Mutating a nanobody against a DUF3224 protein

The target is a DUF3224 domain-containing protein from Actinophytocola sp.

Target sequence: MSTKLVASGTFEIGEWDEEVFDDGAGARLGRTRLTKTFAGDLEATSVVHMLAVSVPVDGDLQGVAYVAVERVTGTLGGRTGGFVLTHVAGEAHGMKVAVVPGSGTGDLRGITGECTLVRHANGSHTYAFDYAY

Starting nanobody, numbered sequentially along the chain: EVQLVESGGGTVQPGGSLRLSCEVSGTFFRIDTMGWDRQAPGKQRELVATIDRDGNTNYADSVKGRFAISRDKDKNTVYLEMNNLKPEDTAVYYCDVEFSFGDFPFDGRSWGQGTQVTVSS

Structure prediction before any mutation:
């Protein structure tokens, strides 16, 4: 029987770089690499590799879809190790962030789960992680 | 690569005017608040002026009434009109831009390389 666990806290986005690789009609495609630092029940860092789509809306670029992989390394609920998240996001998908089964290392081996990530109006970032072994 | 290209700095006499500009290119993120910071020798960097997407502006007390910030959304460019310049305004001025990606939790902030403004008699 799997033990259901929850974790929550904040994260900050650190270094990032980006590159537009397709600026065709109707949409702009780009890639970015960025870092995160997590605090709270997850004390970790991560690197995100993202491919994304923005479209023009009323003279602004609007991010509308992306996919990403994110390697997380640190301590979760007293267990130290790593795991990989996938992100799939867009109108058809919403935003789904989940652990890649089999990606857990160290004391996090066997981890599965899903994560909710939120950017608040005041610029802060929070996460809620539902996970199990 | 995202680039923030500043221009318009230089040397001017007290009471003079300068116009700074900063053009942003190479991003697929939305450009949110744009603005200017400055750093004088031996001082901490301070915020000078900001302008958001709706055109709402904010100014440091030390420059109110003398500086005006504006932006051209079509060119992704922010401007700082600096009038009645004083020796106290001597500093490196940095373009300061905030970015976001839709409603997703990806956002960032970048500064330009800076442009020198010198006010001397």
């Amino acid at each position: 029987m799997s033990t259901k666990l929850v974790a929550s806290g904040t994260f900050e986005i650190g270094e990032w770089d980006e590159e537009v690789f397709d600026d065709g009609a109707g949409a702009r495609l780009g890639r970015t690499r960025l870092t995160k630092t997590f605090a709270g029940d997850l004390e970790a860092t991560s690197v995100v590799h993202m491919l994304a789509v923005s479209v023009p809306v009323d003279g602004d670029l609007q991010g509308v879809a992306y996919v990403a992989v994110e390697r997380v390394t640190g301590t979760l609920g007293g267990r130290t190790g790593g795991f990989v998240l996938t992100h799939v996001a867009g109108e058809a998908h919403g935003m789904k962030v989940a652990v890649v089964p089999g990606s857990g290392t160290g004391d996090l081996r066997g981890i599965t789960g899903e994560c909710t990530l939120v950017r608040h109006a005041n610029g802060s970032h929070t996460y809620a992680f539902d996970y199990a072994y | 690569e995202v680039q923030l290209v500043e221009s318009g700095g230089g040397t001017v006499q007290p009471g003079g005017s300068l116009r700074l500009s900063c053009e942003v290119s190479g991003t697929f993120f939305r450009i949110d608040t744009m603005g200017w910071d400055r750093q004088a020798p031996g001082k901490q960097r301070e915020l000078v002026a900001t302008i958001d997407r709706d055109g709402n502006t904010n100014y440091a007390d030390s420059v109110k009434g003398r500086f005006a910030i504006s932006r051209d959304k079509d060119k992704n460019t922010v401007y700082l009109e600096m009038n009645n310049l004083k020796p106290e305004d001597t500093a490196v001025y940095y373009c300061d831009v905030e970015f976001s990606f839709g409603d997703f939790p990806f956002d960032g902030r970048s500064w330009g390389q800076g442009t020198q403004v010198t006010v001397s008699s």

All structures and outcomes here are computed predictions, with nothing measured in an assay.

The first mutant is Phe99Arg in CDR3, where the phenylalanine rests against target Trp16. Predicted binding is on par with the starting design, which remains the baseline. The arginine keeps that contact and adds a salt bridge to target Glu18, apparently for no net gain.

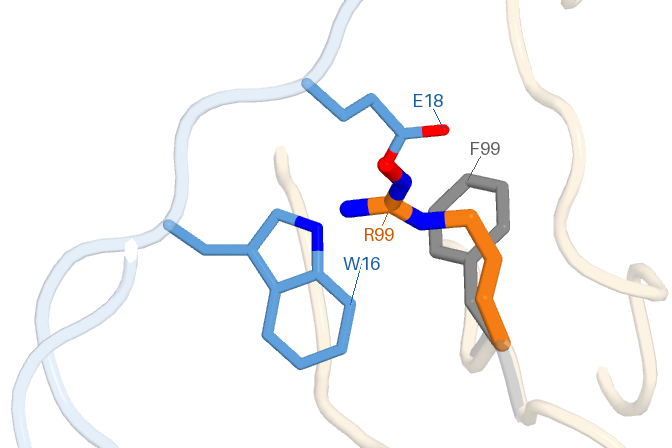
Phe99Arg beside target Trp16 and Glu18, with the old side chain gray, the new one orange and target residues blue. Only one of the repeated predictions is pictured each time, with dashes for its possible hydrogen bonds; the text goes by what most predictions agree on, which may be fewer bonds.

Gly26Leu/Phe29Leu/Asp103Asn changes CDR1 and CDR3. Gly26 grazes target Glu18 and Val20, Phe29 lies against target Trp16 and Glu18, and Asp103 only brushes target Gln62. Predicted affinity rises, and this becomes the baseline. Leu26 packs against target Val20 and Arg28, Leu29 keeps Trp16, and Asn103 makes little contact. Adding a hydrophobic side chain where glycine had none plausibly helps, though the three mutations can't be separated.

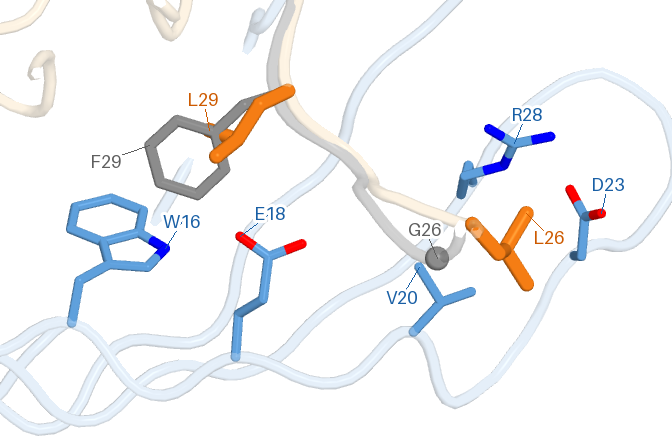
Gly26Leu and Phe29Leu with target Trp16, Glu18, Val20 and Arg28.

Arg53Ser/Asp107Thr replaces two charged residues. Arg53 in CDR2 forms a salt bridge with target Asp60, while Asp107 in CDR3 forms one with target Arg119 and hydrogen bonds to His125. The pair is expected to lower affinity and is dropped. Ser53 has no stable contact, and Thr107 keeps the hydrogen bond but cannot pair charges. Losing either salt bridge, or both, could explain it.

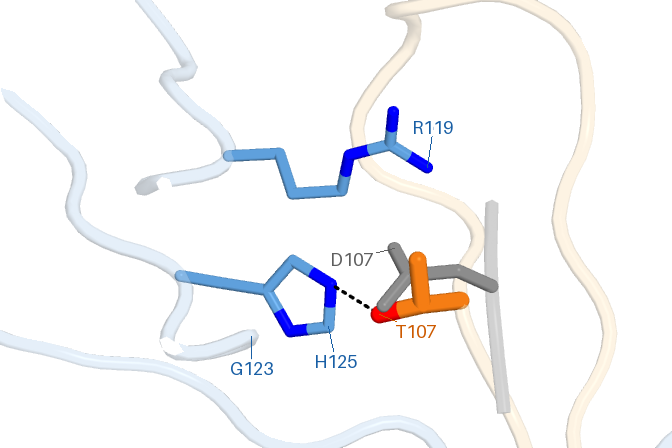
Asp107Thr with target Arg119 and His125.

Pro105Arg/Asp107Tyr changes that aspartate again, along with a CDR3 proline nestled against target Phe11, Met95 and Leu117. This mutant is likely to bind far less avidly than the baseline. Both new residues touch target Arg119, with Arg105 bonding to its backbone, but the hydrophobic contacts, salt bridge and His125 bond are gone. Swapping a rigid nonpolar residue for a positive one while removing the nearby negative charge probably suits this patch poorly.

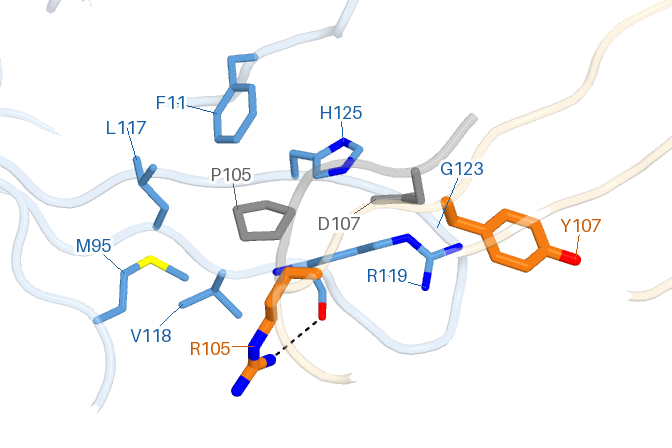
Pro105Arg/Asp107Tyr with target Phe11, Met95, Leu117, Arg119 and His125.

Asn56Asp alters a CDR2 residue with no lasting target contact. Predicted affinity is essentially unchanged, and the baseline stays. The aspartate makes no contact either, so its charge presumably has nothing to act on.

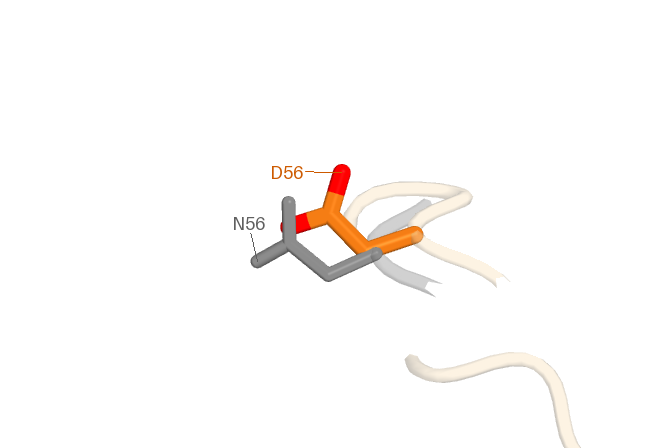
Asn56Asp, with no target residue near enough to draw.

Phe99Tyr adds a hydroxyl to the ring that touches target Trp16. Modelled binding matches the baseline, so Phe99 stays. The tyrosine loses steady contact while binder Phe28 picks up Trp16, which may compensate.

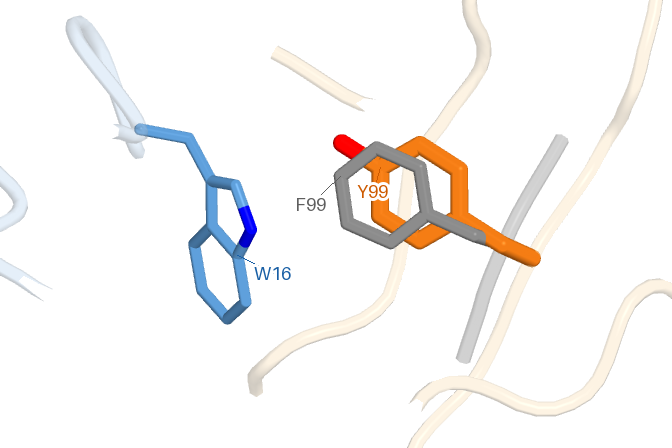
Phe99Tyr near target Trp16.

Gly108Thr puts a side chain on a CDR3 position that has no steady contact. Predicted affinity goes up, making this the new baseline. Thr108 packs on target Trp16, which binder Phe28 now also touches and Phe99 leaves, and binder Val2 regains contact with target Glu18. The small branched side chain may cover the indole better, or stiffen a loop that glycine left flexible.

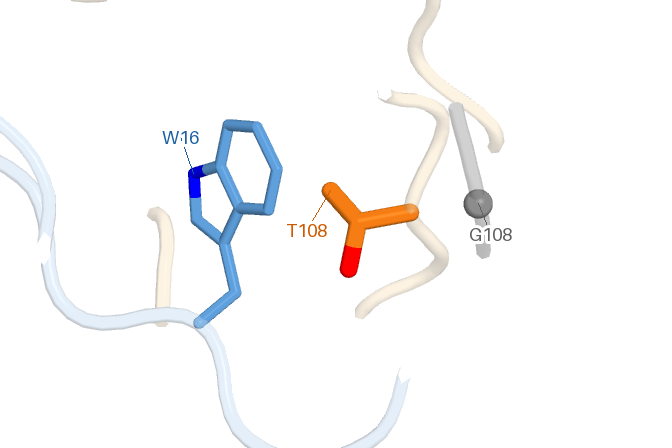
Gly108Thr beside target Trp16.

Phe28Trp enlarges a CDR1 ring lying across target Trp16, Glu18, Val20, Arg28, Gly30, Thr32 and Ala52. It is expected to leave affinity intact and isn't adopted. Tryptophan keeps those contacts and reaches target Met50, suggesting that there is room here but little reward for bulk.

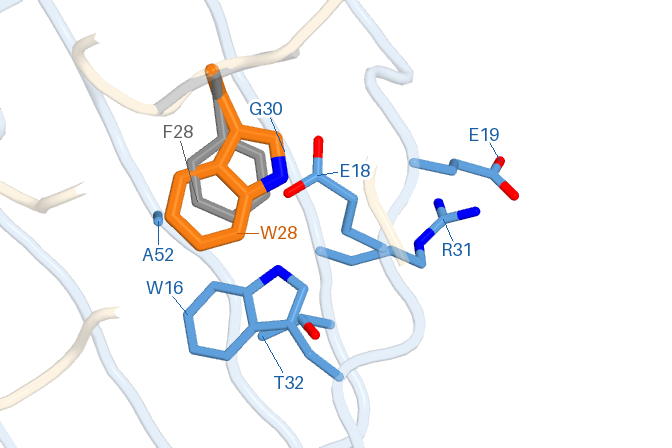
Phe28Trp with target Trp16, Glu18, Gly30, Thr32 and Ala52.

Phe101Trp makes the same swap in CDR3, where the ring sits against target Met50, Ala52, Val53, Gly63, Ala65 and Tyr66. The mutant is predicted to bind less avidly than the baseline. The contacts don't readily explain this, since tryptophan keeps them all and adds a hydrogen bond to target Ser54. Binder Gly102 loses its backbone bond to target Arg119, but that also happens with Phe28Trp at no evident cost. The larger ring may simply fit less comfortably.

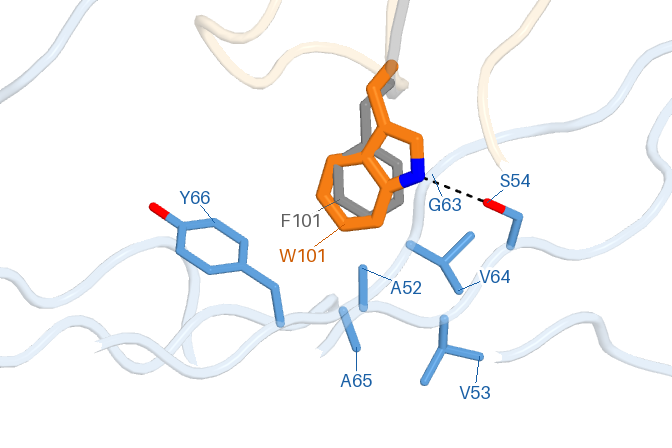
Phe101Trp with target Ala52, Val53, Ser54, Gly63, Ala65 and Tyr66.

Phe28Tyr/Phe99Arg combines a change to the broadly packed CDR1 ring with one at Phe99, which by now has no steady contact. With both in place, predicted affinity is higher, and they join the baseline. Tyr28 keeps most of the packing, hydrogen bonds to target Thr32 and gains a backbone bond to Glu18, while Arg99 forms a salt bridge with that glutamate. Phe99Arg alone was neutral, which hints at the tyrosine, but the background has changed since then and both may contribute.

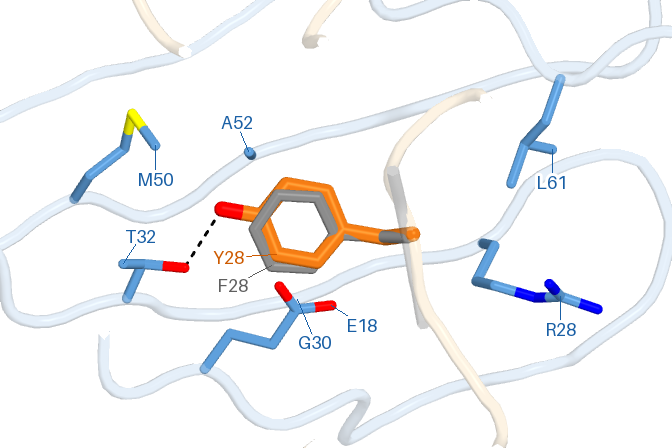
Phe28Tyr with target Glu18, Arg28, Gly30, Thr32 and Ala52.

Leu29Lys/Thr108Met replaces two residues that both pack on target Trp16. Predicted binding is far worse than the baseline's. The model no longer settles on a reliable binding mode, so there are no new contacts to read. A charge at 29 or a longer chain at 108 might disrupt packing around the tryptophan.

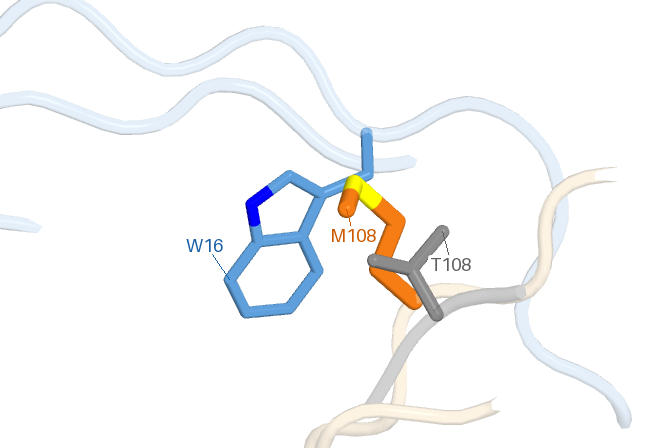
Thr108Met near target Trp16.

Phe106Leu shrinks a CDR3 residue touching target Trp16, Leu34, Met50 and Tyr66. Computed affinity stays where it was, and so does the baseline. Leucine loses only Leu34, so hydrophobic filling seems to matter more here than aromaticity.

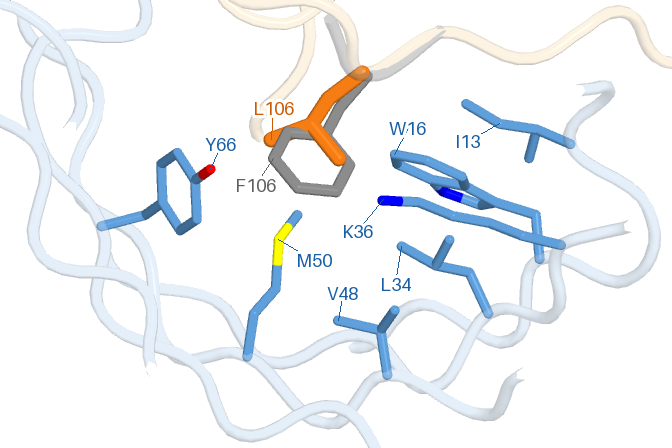
Phe106Leu with target Trp16, Leu34, Met50 and Tyr66.

Phe104Thr/Phe106Tyr/Asp107Thr changes that same ring, the aspartate paired with target Arg119, and Phe104, which covers target Val64, Tyr66, Ala89 and Met95. The combination is expected to lower affinity and is discarded. Tyr106 gains hydrogen bonds to target Lys36 and His87, but Thr104 keeps only Tyr66 and Met95, and Thr107 loses the salt bridge and the His125 bond. Those losses probably outweigh the new bonds, though the blame can't be apportioned.

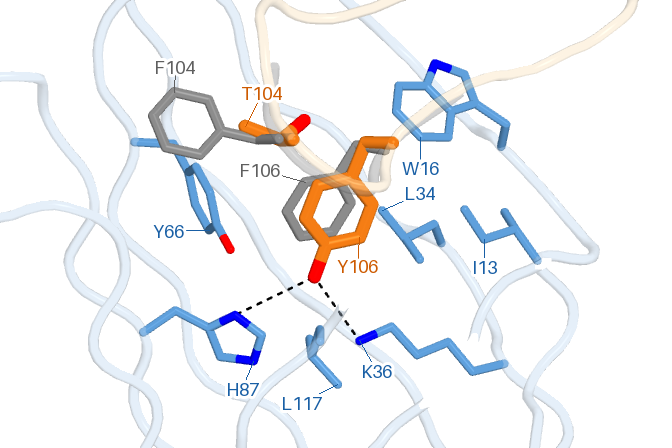
Phe104Thr and Phe106Tyr with target Trp16, Leu34, Lys36, Tyr66 and His87.

Phe104Tyr keeps a ring on the target patch around Val64 and Met95. It is likely to bind about as well as the baseline and isn't carried forward. The packing is preserved and a hydrogen bond forms to the backbone of target Gly90, perhaps only repaying the cost of taking the hydroxyl out of water.

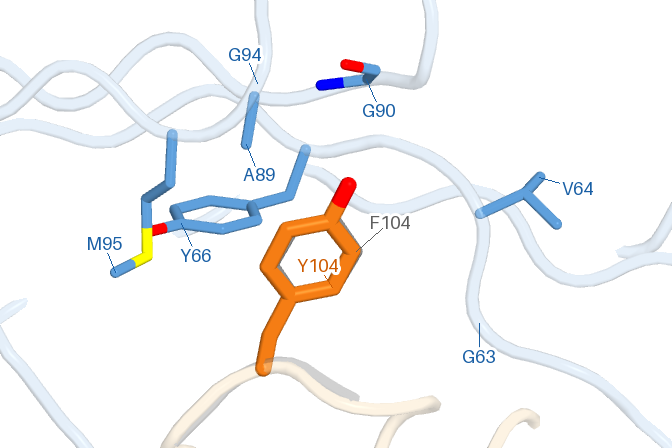
Phe104Tyr with target Val64, Tyr66, Ala89, Gly90 and Met95.

Leu26Val/Tyr28Gln/Pro105Ser alters the two CDR1 residues covering target Val20 and Arg28, plus the proline against target Met95, Leu117 and Arg119. Predicted affinity is lower, so the baseline stands. Val26 hardly reaches the target, Gln28 trades much of the ring's packing for bonds to the target backbone, and Ser105 just bonds to the backbone of Arg119. Taken together, polar bonds seem a poor substitute for the lost nonpolar contact.

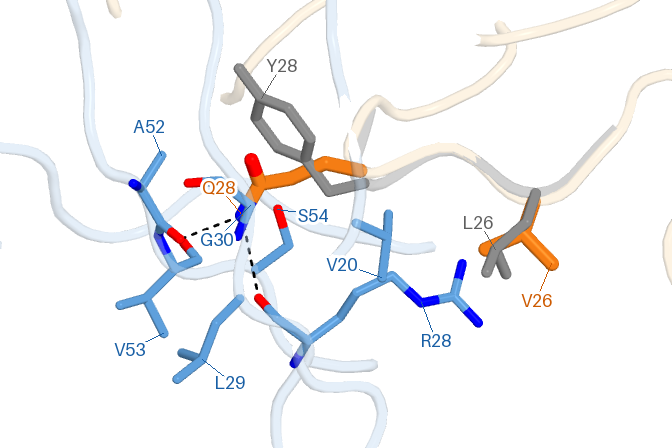
Leu26Val and Tyr28Gln with target Val20, Arg28, Gly30, Ala52 and Ser54.

Phe101Leu trims the ring now touching target Ala52, Val53, Gly63, Ala65 and Tyr66. Modelled binding is on par with the baseline, which is retained. Leucine gives up Val53 and Ala65 but picks up Met50. Considering the tryptophan result, this site appears to tolerate a smaller hydrophobe better than a larger one.

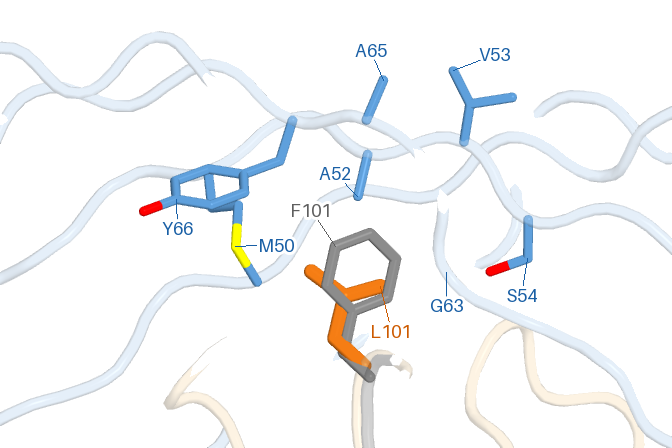
Phe101Leu with target Met50, Ala52, Gly63 and Tyr66.

The best design overall carries Gly26Leu/Phe28Tyr/Phe29Leu/Phe99Arg/Asp103Asn/Gly108Thr. It has a confidently modelled interface and is predicted to bind far better than the starting nanobody.

Final sequence: EVQLVESGGGTVQPGGSLRLSCEVSLTYLRIDTMGWDRQAPGKQRELVATIDRDGNTNYADSVKGRFAISRDKDKNTVYLEMNNLKPEDTAVYYCDVERSFGNFPFDTRSWGQGTQVTVSS

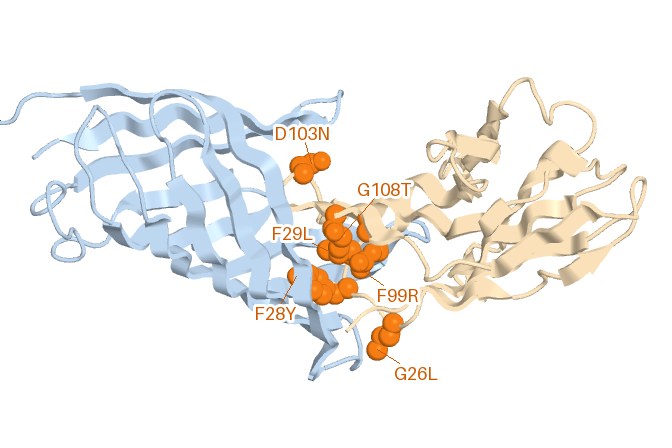
The final complex, with the target pale blue, the binder pale orange and the mutated side chains as orange spheres.

For this target, the predictions favor nonpolar coverage of its strands, supported by complementary charges. In CDR1, that means leucine at 26 against target Val20 and Arg28, and an aromatic at 28, with tyrosine able to bond to target Thr32. Target Trp16 is well served by binder Leu29 and Thr108. In CDR3, they favor phenylalanine or leucine at 101 and 106, phenylalanine or tyrosine at 104, and proline at 105, covering the target surface around Met50, Tyr66 and Met95. The best design also pairs binder Arg53 and Lys73 with target Asp60, Arg99 with target Glu18, and Asp107 with target Arg119.

The predictions disfavor tryptophan at 101 and the Lys29/Met108 combination. Every mutant that replaces Arg53, Pro105 or Asp107 also fares worse, although none of these is changed alone. Avoid giving up packing or a salt bridge just to gain a hydrogen bond, since extra bonds often bring no predicted benefit here.